# Reading the interface between a helical minibinder and a transporter substrate-binding domain

The target, a Gammaproteobacteria transporter substrate-binding domain-containing protein: MVLFSTTRTEQREPLFQWVGPIAATRVVLMARKADNIVISSVDDISRYTVGAILDDIGEQLLKSAGVAESSIKIIPSADALAKMLGAGRIQLWAYEENVARWYIKQSKLDNTQFEVVHVLKESDLYYTLNNNIPAETVQRLQNGVDKILNDKAAYQKILDRYL

The starting binder, 83 residues long: QSSSSSSKAAMQFQILRQLIFLLALAQDVNGDDDDEELKKVLKEILESFKDEIKEMKDEDDDELKKKVKKLFKPVKKAFKKLQ

Folding the sequences together gives this model.
Amino acid sequence: MVLFSTTRTEQREPLFQWVGPIAATRVVLMARKADNIVISSVDDISRYTVGAILDDIGEQLLKSAGVAESSIKIIPSADALAKMLGAGRIQLWAYEENVARWYIKQSKLDNTQFEVVHVLKESDLYYTLNNNIPAETVQRLQNGVDKILNDKAAYQKILDRYL
Amino acid sequence: QSSSSSSKAAMQFQILRQLIFLLALAQDVNGDDDDEELKKVLKEILESFKDEIKEMKDEDDDELKKKVKKLFKPVKKAFKKLQ
Repeated sequence: MVLFSTTRTEQREPLFQWVGPIAATRVVLMARKADNIVISSVDDISRYTVGAILDDIGEQLLKSAGVAESSIKIIPSADALAKMLGAGRIQLWAYEENVARWYIKQSKLDNTQFEVVHVLKESDLYYTLNNNIPAETVQRLQNGVDKILNDKAAYQKILDRYL
Repeated sequence: QSSSSSSKAAMQFQILRQLIFLLALAQDVNGDDDDEELKKVLKEILESFKDEIKEMKDEDDDELKKKVKKLFKPVKKAFKKLQ
């Protein structure tokens, strides 16, 4: 049995053979570079208007970290939040970094004008393989993954073509 | 267009990224011409995405859904060359 996009944890470690990481996910605070925001502690976050999507992991992480609820602006649309961030109607956007950047692009905004100012949670994703798959095959899959990730320019061209 | 639509957008984006990665893997393996066990594993990885792709609905984020569905064809084509 092979599963896609699995988070590697101590509880899961003996259940599978692991190939990766194949992707990173980060739930971040995205900000405009022009706003010069520096987050040195969680308390700094409450000083700003922080946009999040209703029932998203970003909202959950903000609340768990103790960010003041009066600072959190809940909007149900990532498209709206990307535009609000670009217009300065919110100062921070709590969302998965890659999806946020995709919506910034779809809103015809320049991604180089935005930066991650804080990471709320980071996870690496792996392929999981049944323990009965030969170790040589697992290693060859790992070599293929490493080869793709080491040629960042070629991989970025593929991403640009399809994203 | 509700909050559930926005939550599914993040999942759809992850599917899209993973399918792009699988396409790159399949193209790389086609350059190595003989490992049937590796090709079987790659096909099993692709199969694990099929249920996720089949569950995409018309109410989901239209732009991401379109990209995922359009990407699936070149991925399947690359995997046919693994035969």

The binder's first helix lies along a hydrophobic groove lined by the target's Ile22, Leu141, Val145, Ile148 and Leu149, and passes Trp102 and the C-terminal Tyr162 and Leu163. Its second helix covers the target's N-terminus and the area around Thr137, while its third meets Trp102 and Tyr162.

All structures here are computed, and every effect comes from a model's assessment of the interface, not from a measurement. Replacements are always in the binder, and three-letter names refer to the target unless marked as the binder's.

## The groove and its borders

The first variant changes phenylalanine 21 to lysine. The phenylalanine sits in helix 1, against Ile22, Val145, Ile148, Leu149 and Tyr155. This replacement makes predicted binding weaker. Lysine hydrogen-bonds to the Ile22 backbone and touches Tyr155, but leaves the other groove residues behind. One hydrogen bond probably cannot pay for lost packing and a charge in greasy surroundings. The starting design remains the running best.

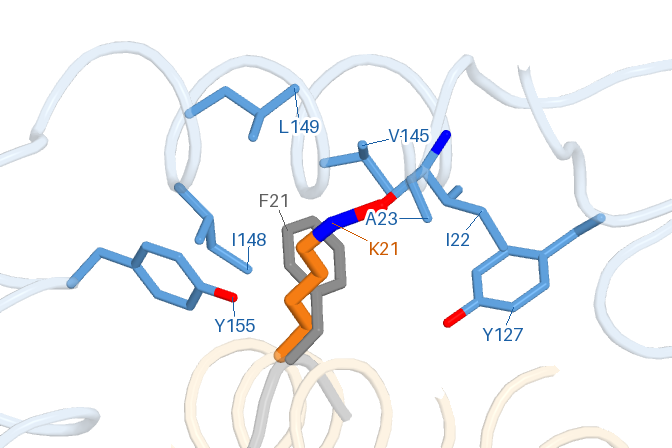
Phenylalanine 21 to lysine near Ile22, Val145, Ile148 and Tyr155, with the old side chain gray, the new one orange and target residues blue. The close-ups each come from a single predicted structure, whose polar contacts are dashed; some don't hold up in repeat predictions, and the text doesn't count them.

Next comes glutamate 37 to aspartate, in helix 2, where the glutamate rests on Pro134 and Thr137. Per the model, binding moves neither up nor down. The shorter acid keeps Thr137 and lets go of Pro134, which suggests that the proline contact contributes little.

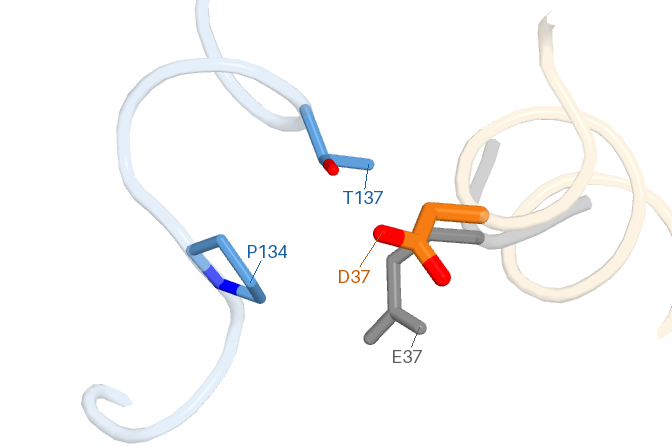
Glutamate 37 to aspartate, beside Pro134 and Thr137.

One variant combines arginine 17 to histidine, glutamate 63 to methionine and leucine 71 to tyrosine. The arginine hydrogen-bonds to the Ala24 backbone and lies against Asn98, while the other two, in helix 3, touch Trp102 and Tyr162 respectively. The set is predicted to reduce affinity. Histidine bonds to Tyr155 instead, methionine only grazes Trp102 and Gln106, and tyrosine stays on Tyr162. Looser contact around Asn98 and Trp102 may matter, but the three effects cannot be separated.

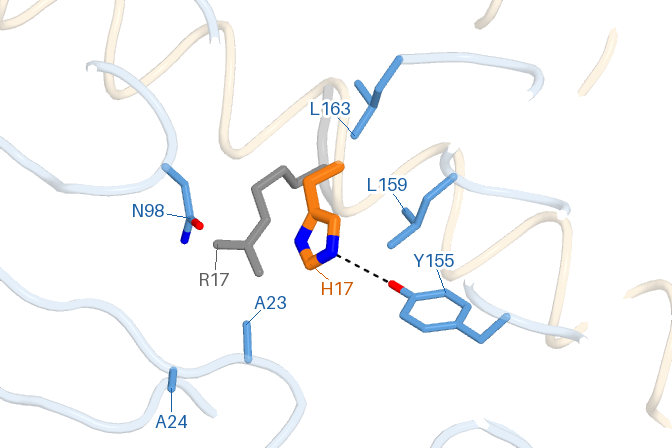
Arginine 17 to histidine, with Ala24, Asn98 and Tyr155 among the residues shown.

Phenylalanine 21 to isoleucine returns to the ring that spans the groove from Ile22 to Ile148. For this variant, the modelled interface binds no differently. Isoleucine holds Ile22, Leu149 and Tyr155, though not Val145 or Ile148. Set beside the lysine result, this suggests that hydrophobic character matters more here than an aromatic ring. A tie leaves the running best unchanged, so the phenylalanine stays.

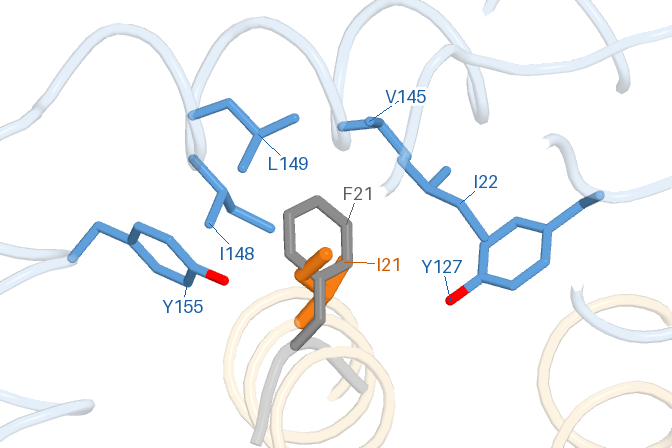
Phenylalanine 21 to isoleucine, among Ile22, Val145, Ile148, Leu149 and Tyr155.

One helical turn along, leucine 25 to arginine replaces a side chain nestled against Tyr127, Leu141, Gly144, Val145 and Ile148. It weakens predicted binding. Arginine retains only Gly144 and Ile148, and binder Phe21 also slips off Tyr155. A compact leucine seems to fit this nonpolar hollow much better than a long side chain whose charged tip needs water or a partner.

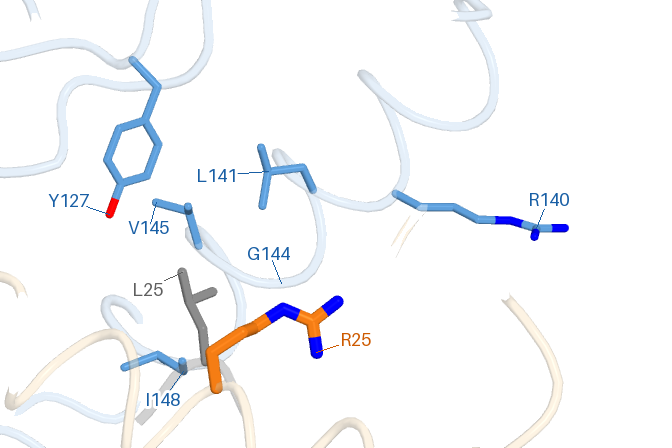
Leucine 25 to arginine, surrounded by Tyr127, Leu141, Gly144, Val145 and Ile148.

## The rim and the flanking helices

Serine 7 to arginine alters a spot early in helix 1 that just brushes Asp55. Computed binding stays level with the running best. An ion pair might look plausible, but the arginine finds no lasting partner on the target. Having an acid nearby is evidently not enough.

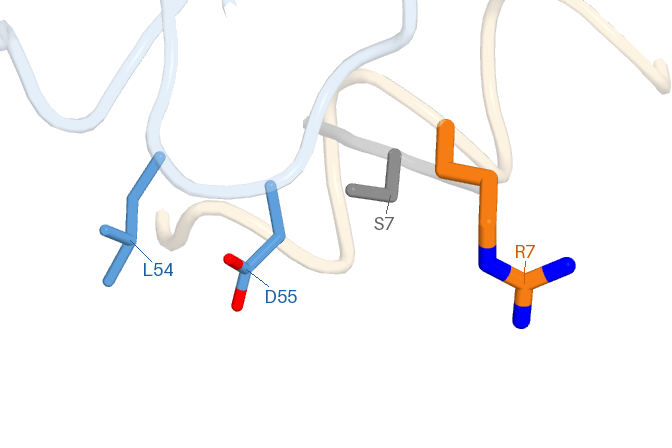
Serine 7 to arginine, near Leu54 and Asp55.

Aspartate 35 to tryptophan arrives with glutamate 52 to valine and aspartate 61 to tyrosine. Both aspartates are in loops, the first forming a salt bridge with Arg140 and the second a hydrogen bond with Tyr103. The glutamate, in helix 2, lies on Phe4. The model marks the combination as affinity-reducing. Tryptophan still touches Arg140 but cannot pair with its charge, valine loses Phe4, and tyrosine hardly meets Tyr103. Helix 2 also sheds contacts with Val2, Tyr127 and Leu129. Any of these losses could be responsible.

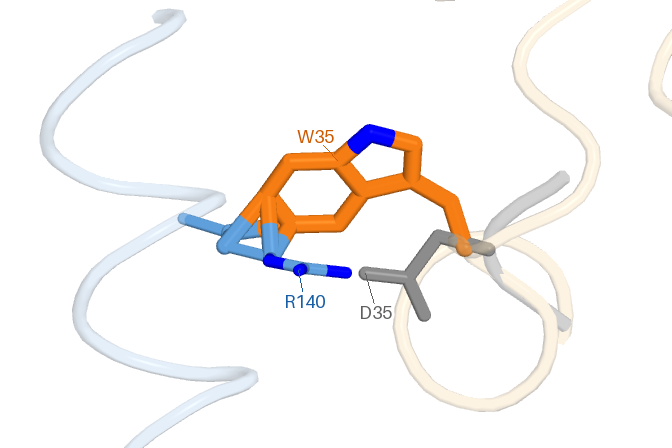
Aspartate 35 to tryptophan, next to Arg140.

In helix 3, leucine 64 to methionine, lysine 67 to glutamate and leucine 71 to isoleucine are tried together. The first two original residues lean on Trp102 and the third on Tyr162. The resulting interface is expected to bind about as well as before. Methionine and isoleucine keep those aromatic partners, while glutamate only skims them. This face appears to tolerate exchanges among similar hydrophobic side chains.

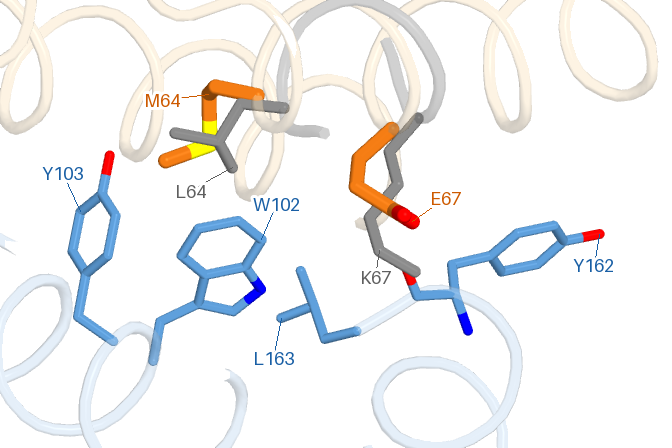
Lysine 67 to glutamate and leucine 64 to methionine, with Trp102, Tyr103, Tyr162 and Leu163.

Another variant has leucine 23 to valine, aspartate 35 to glutamate and glutamate 63 to valine. The original residues touch Tyr162, Arg140 and Trp102, in that order. Together, the replacements make predicted binding weaker. The Arg140 salt bridge survives and the valine at 63 still meets Trp102, but the valine at 23 no longer reaches Tyr162. That gap is a reasonable suspect, as is valine's modest helix propensity, though neither is tested alone.

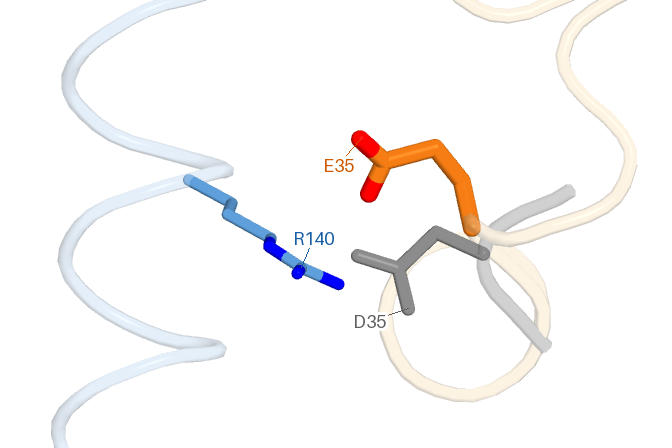
Aspartate 35 to glutamate, facing Arg140.

Serine 3 to isoleucine and glutamate 44 to methionine now accompany phenylalanine 21 to isoleucine. The serine has no stable target contact, the glutamate touches Val2, and the phenylalanine occupies the groove. The model shows no real movement in binding. Position 3 stays free, methionine keeps Val2, and isoleucine 21 rests on Ile22 and Leu149. Added hydrophobicity that finds no new surface to cover seems to offer little.

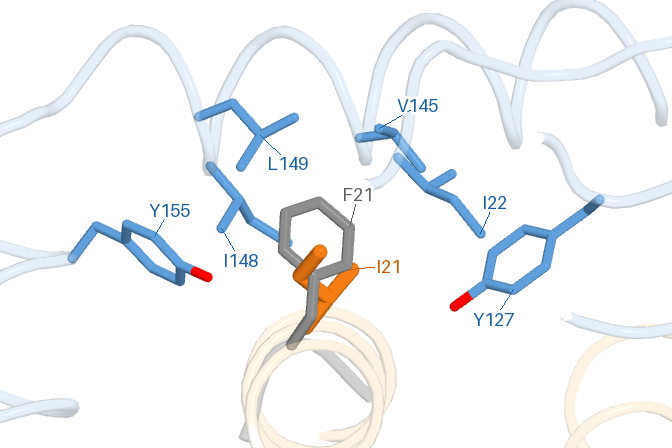
Phenylalanine 21 to isoleucine, with Ile22, Tyr127, Leu149 and neighboring groove residues.

Proline 74 to alanine changes a helix 3 residue that only grazes Tyr162. It comes out as affinity-neutral in the prediction. Alanine makes no persistent contact. It would normally suit a helix better than proline, but any such benefit does not show at the interface.

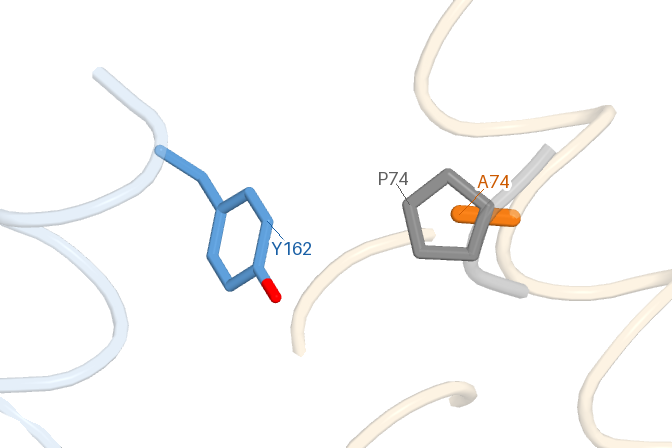
Proline 74 to alanine, near Tyr162.

## Helix 2 and the polar positions nearby

Glutamate 37 to lysine, glutamate 44 to serine and isoleucine 45 to threonine all fall in helix 2. Position 37 touches Pro134 and Thr137, position 44 touches Val2, and position 45 sits against Val2 and Tyr127. This variant is predicted to bind worse. Lysine and serine keep the old partners, but threonine shifts to Leu3 and hydrogen-bonds to its backbone. Binder Phe49 and Glu52 both lose Phe4. Disrupted hydrophobic packing along the target's N-terminus is a likely cause, although the charge reversal could contribute.

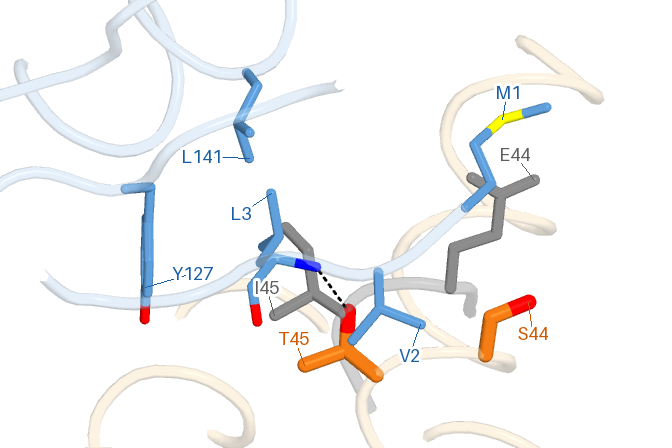
Isoleucine 45 to threonine and glutamate 44 to serine, by Val2, Leu3 and Tyr127.

Across in helix 1, arginine 17 to leucine replaces the residue that contacts Asn98 and bonds to the Ala24 backbone. Predicted binding is essentially no different. Leucine makes only glancing contact with Ala23, Asn98, Leu159 and Leu163, while binder Gln18 picks up Leu125 and Tyr127. Either the arginine's hydrogen bond is dispensable or the neighbor compensates.

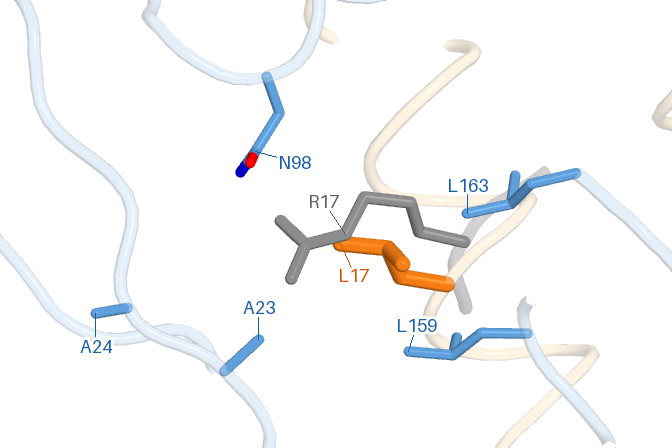
Arginine 17 to leucine, among Ala23, Ala24, Asn98, Leu159 and Leu163.

Glutamate 44 to aspartate shortens the helix 2 acid lying against Val2. Relative to the running best, modelled binding holds steady. Aspartate still touches Val2, as methionine and serine do here, so this contact seems to ask little of the side chain.

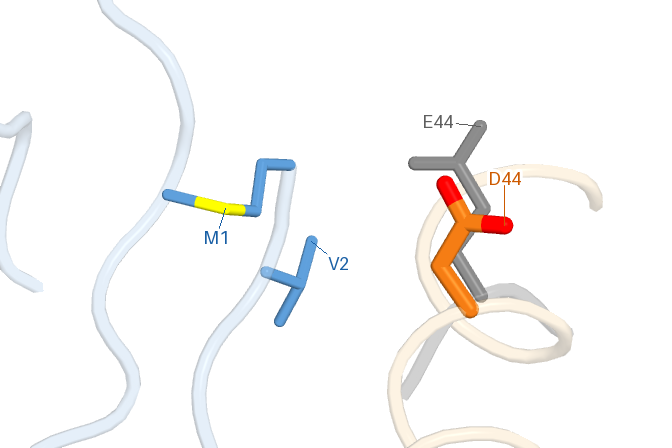
Glutamate 44 to aspartate, beside Met1 and Val2.

## Along the face of helix 1

Alanine 10 to lysine changes a small residue that scarcely reaches Tyr95 and Val99. The model rates it as affinity-enhancing. Lysine lies against both and forms a salt bridge with Asp56. It plausibly suits the spot because its hydrocarbon stem covers nonpolar surface while its tip reaches an acid. Contacts shift elsewhere too, with binder Lys67 moving from Trp102 to Leu163. This variant becomes the running best.

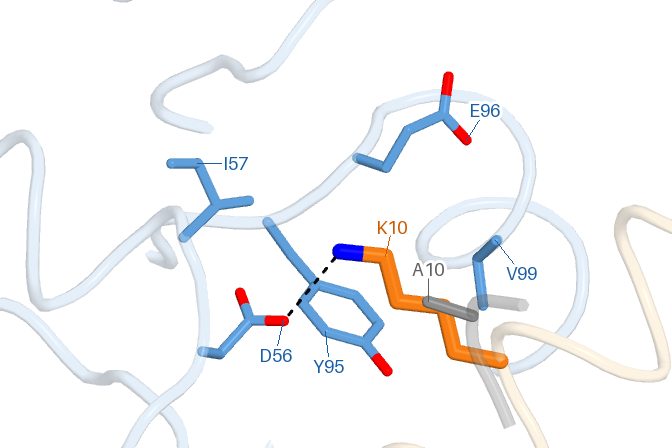
Alanine 10 to lysine, with Asp56, Tyr95 and Val99.

On that background come phenylalanine 13 to methionine, phenylalanine 21 to methionine and aspartate 28 to leucine. The ring at 13 touches Asn98, Val99, Trp102 and Leu163, the ring at 21 fills the groove and now also meets Tyr127, and the aspartate pairs with Lys147. The interface is predicted to bind better, and all three are carried forward.

Both methionines preserve their predecessors' contacts. Leucine gives up the salt bridge but lies across Gly144, Lys147 and Ile148. Meanwhile binder Lys10 loses Asp56 and Tyr95, and binder Ser6 hydrogen-bonds to both. A longer hydrophobic stripe and more adaptable side chains could explain the gain, but no single replacement can claim it.

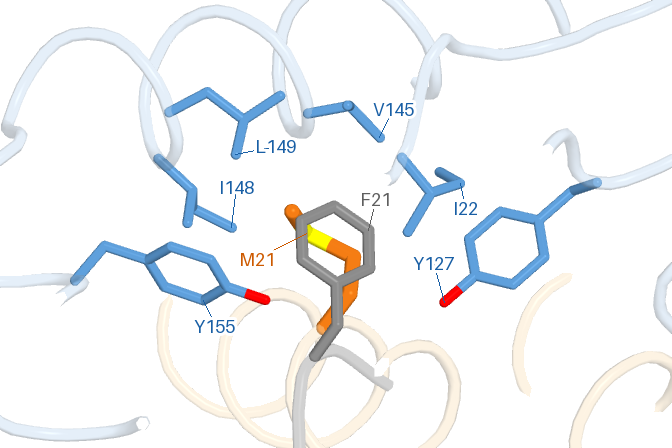
Phenylalanine 21 to methionine, among Ile22, Tyr127, Val145, Ile148, Leu149 and Tyr155.

## Around the target's chain ends

Phenylalanine 49 to leucine is combined with lysine 67 to glutamate and proline 74 to glutamate. In the running best, the phenylalanine rests on Phe4, the lysine lies against Leu163 and bonds to its backbone, and the proline brushes Tyr162. These replacements leave predicted binding about the same. Leucine loses Phe4, while both glutamates settle against Tyr162, the one at 74 adding a hydrogen bond. Gains and losses may cancel, or all may be minor. None of the three is kept.

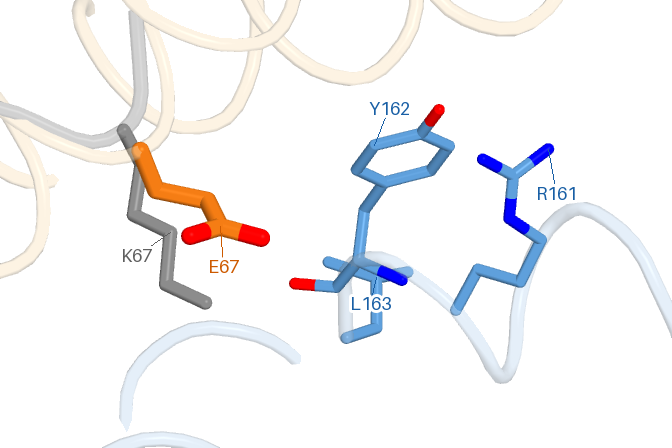
Lysine 67 to glutamate, near Arg161, Tyr162 and Leu163.

Lysine 67 to glutamate is also tried alone, replacing that same partner of Leu163. Per the model, binding again neither rises nor falls. Glutamate only skims Trp102 and Tyr162, so the lysine's hydrogen bond appears to add little. The running best keeps its lysine.

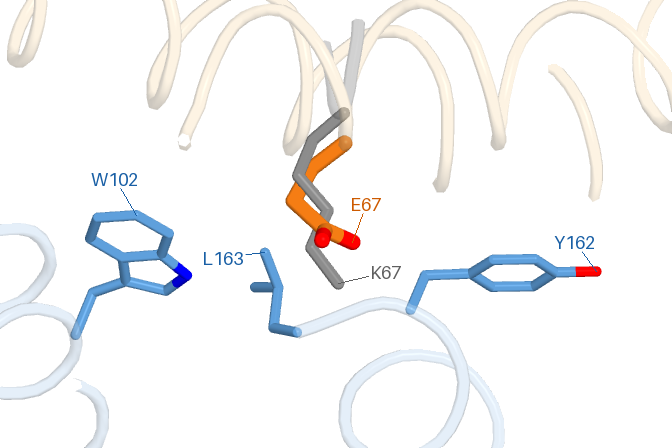
Lysine 67 to glutamate, with Trp102, Tyr162 and Leu163.

## What this target wants

The best design overall carries alanine 10 to lysine, phenylalanine 13 to methionine, phenylalanine 21 to methionine and aspartate 28 to leucine. Its predicted binding is far better than the starting design's, and its interface is modelled with confidence.

Its sequence: QSSSSSSKAKMQMQILRQLIMLLALAQLVNGDDDDEELKKVLKEILESFKDEIKEMKDEDDDELKKKVKKLFKPVKKAFKKLQ

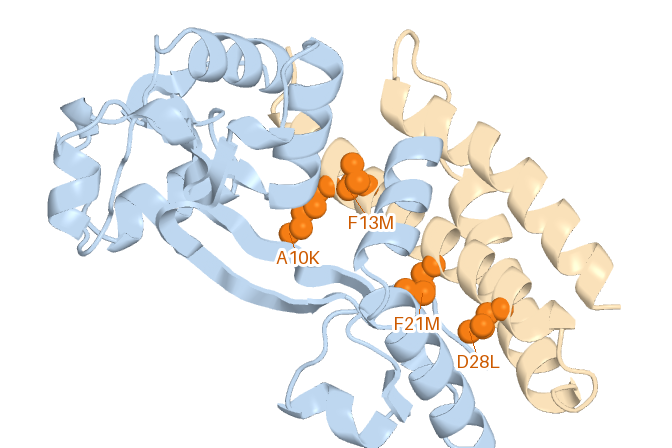
The final complex, with the target pale blue, the binder pale orange and side chains that differ from the start as orange spheres.

The predictions favor a continuous hydrophobic face on helix 1. Binder position 21 takes phenylalanine, isoleucine or methionine in the groove, and position 25 does well with leucine. The best design adds leucine at 28 and covers Val99 and Trp102 with methionine at 13, though these are supported only as part of a group. Lysine is favored over alanine at 10, even if its salt bridge does not persist in the final model.

With less certainty, since the evidence comes from combined replacements, the predictions favor keeping binder Leu23 against Tyr162, Ile45 against Val2 and Tyr127, and an acid at 35 facing Arg140. Positions 7, 44, 67 and 74 look permissive. The clearest thing to avoid is a long, positively charged side chain at 21 or 25, where the models favor nonpolar packing in the groove.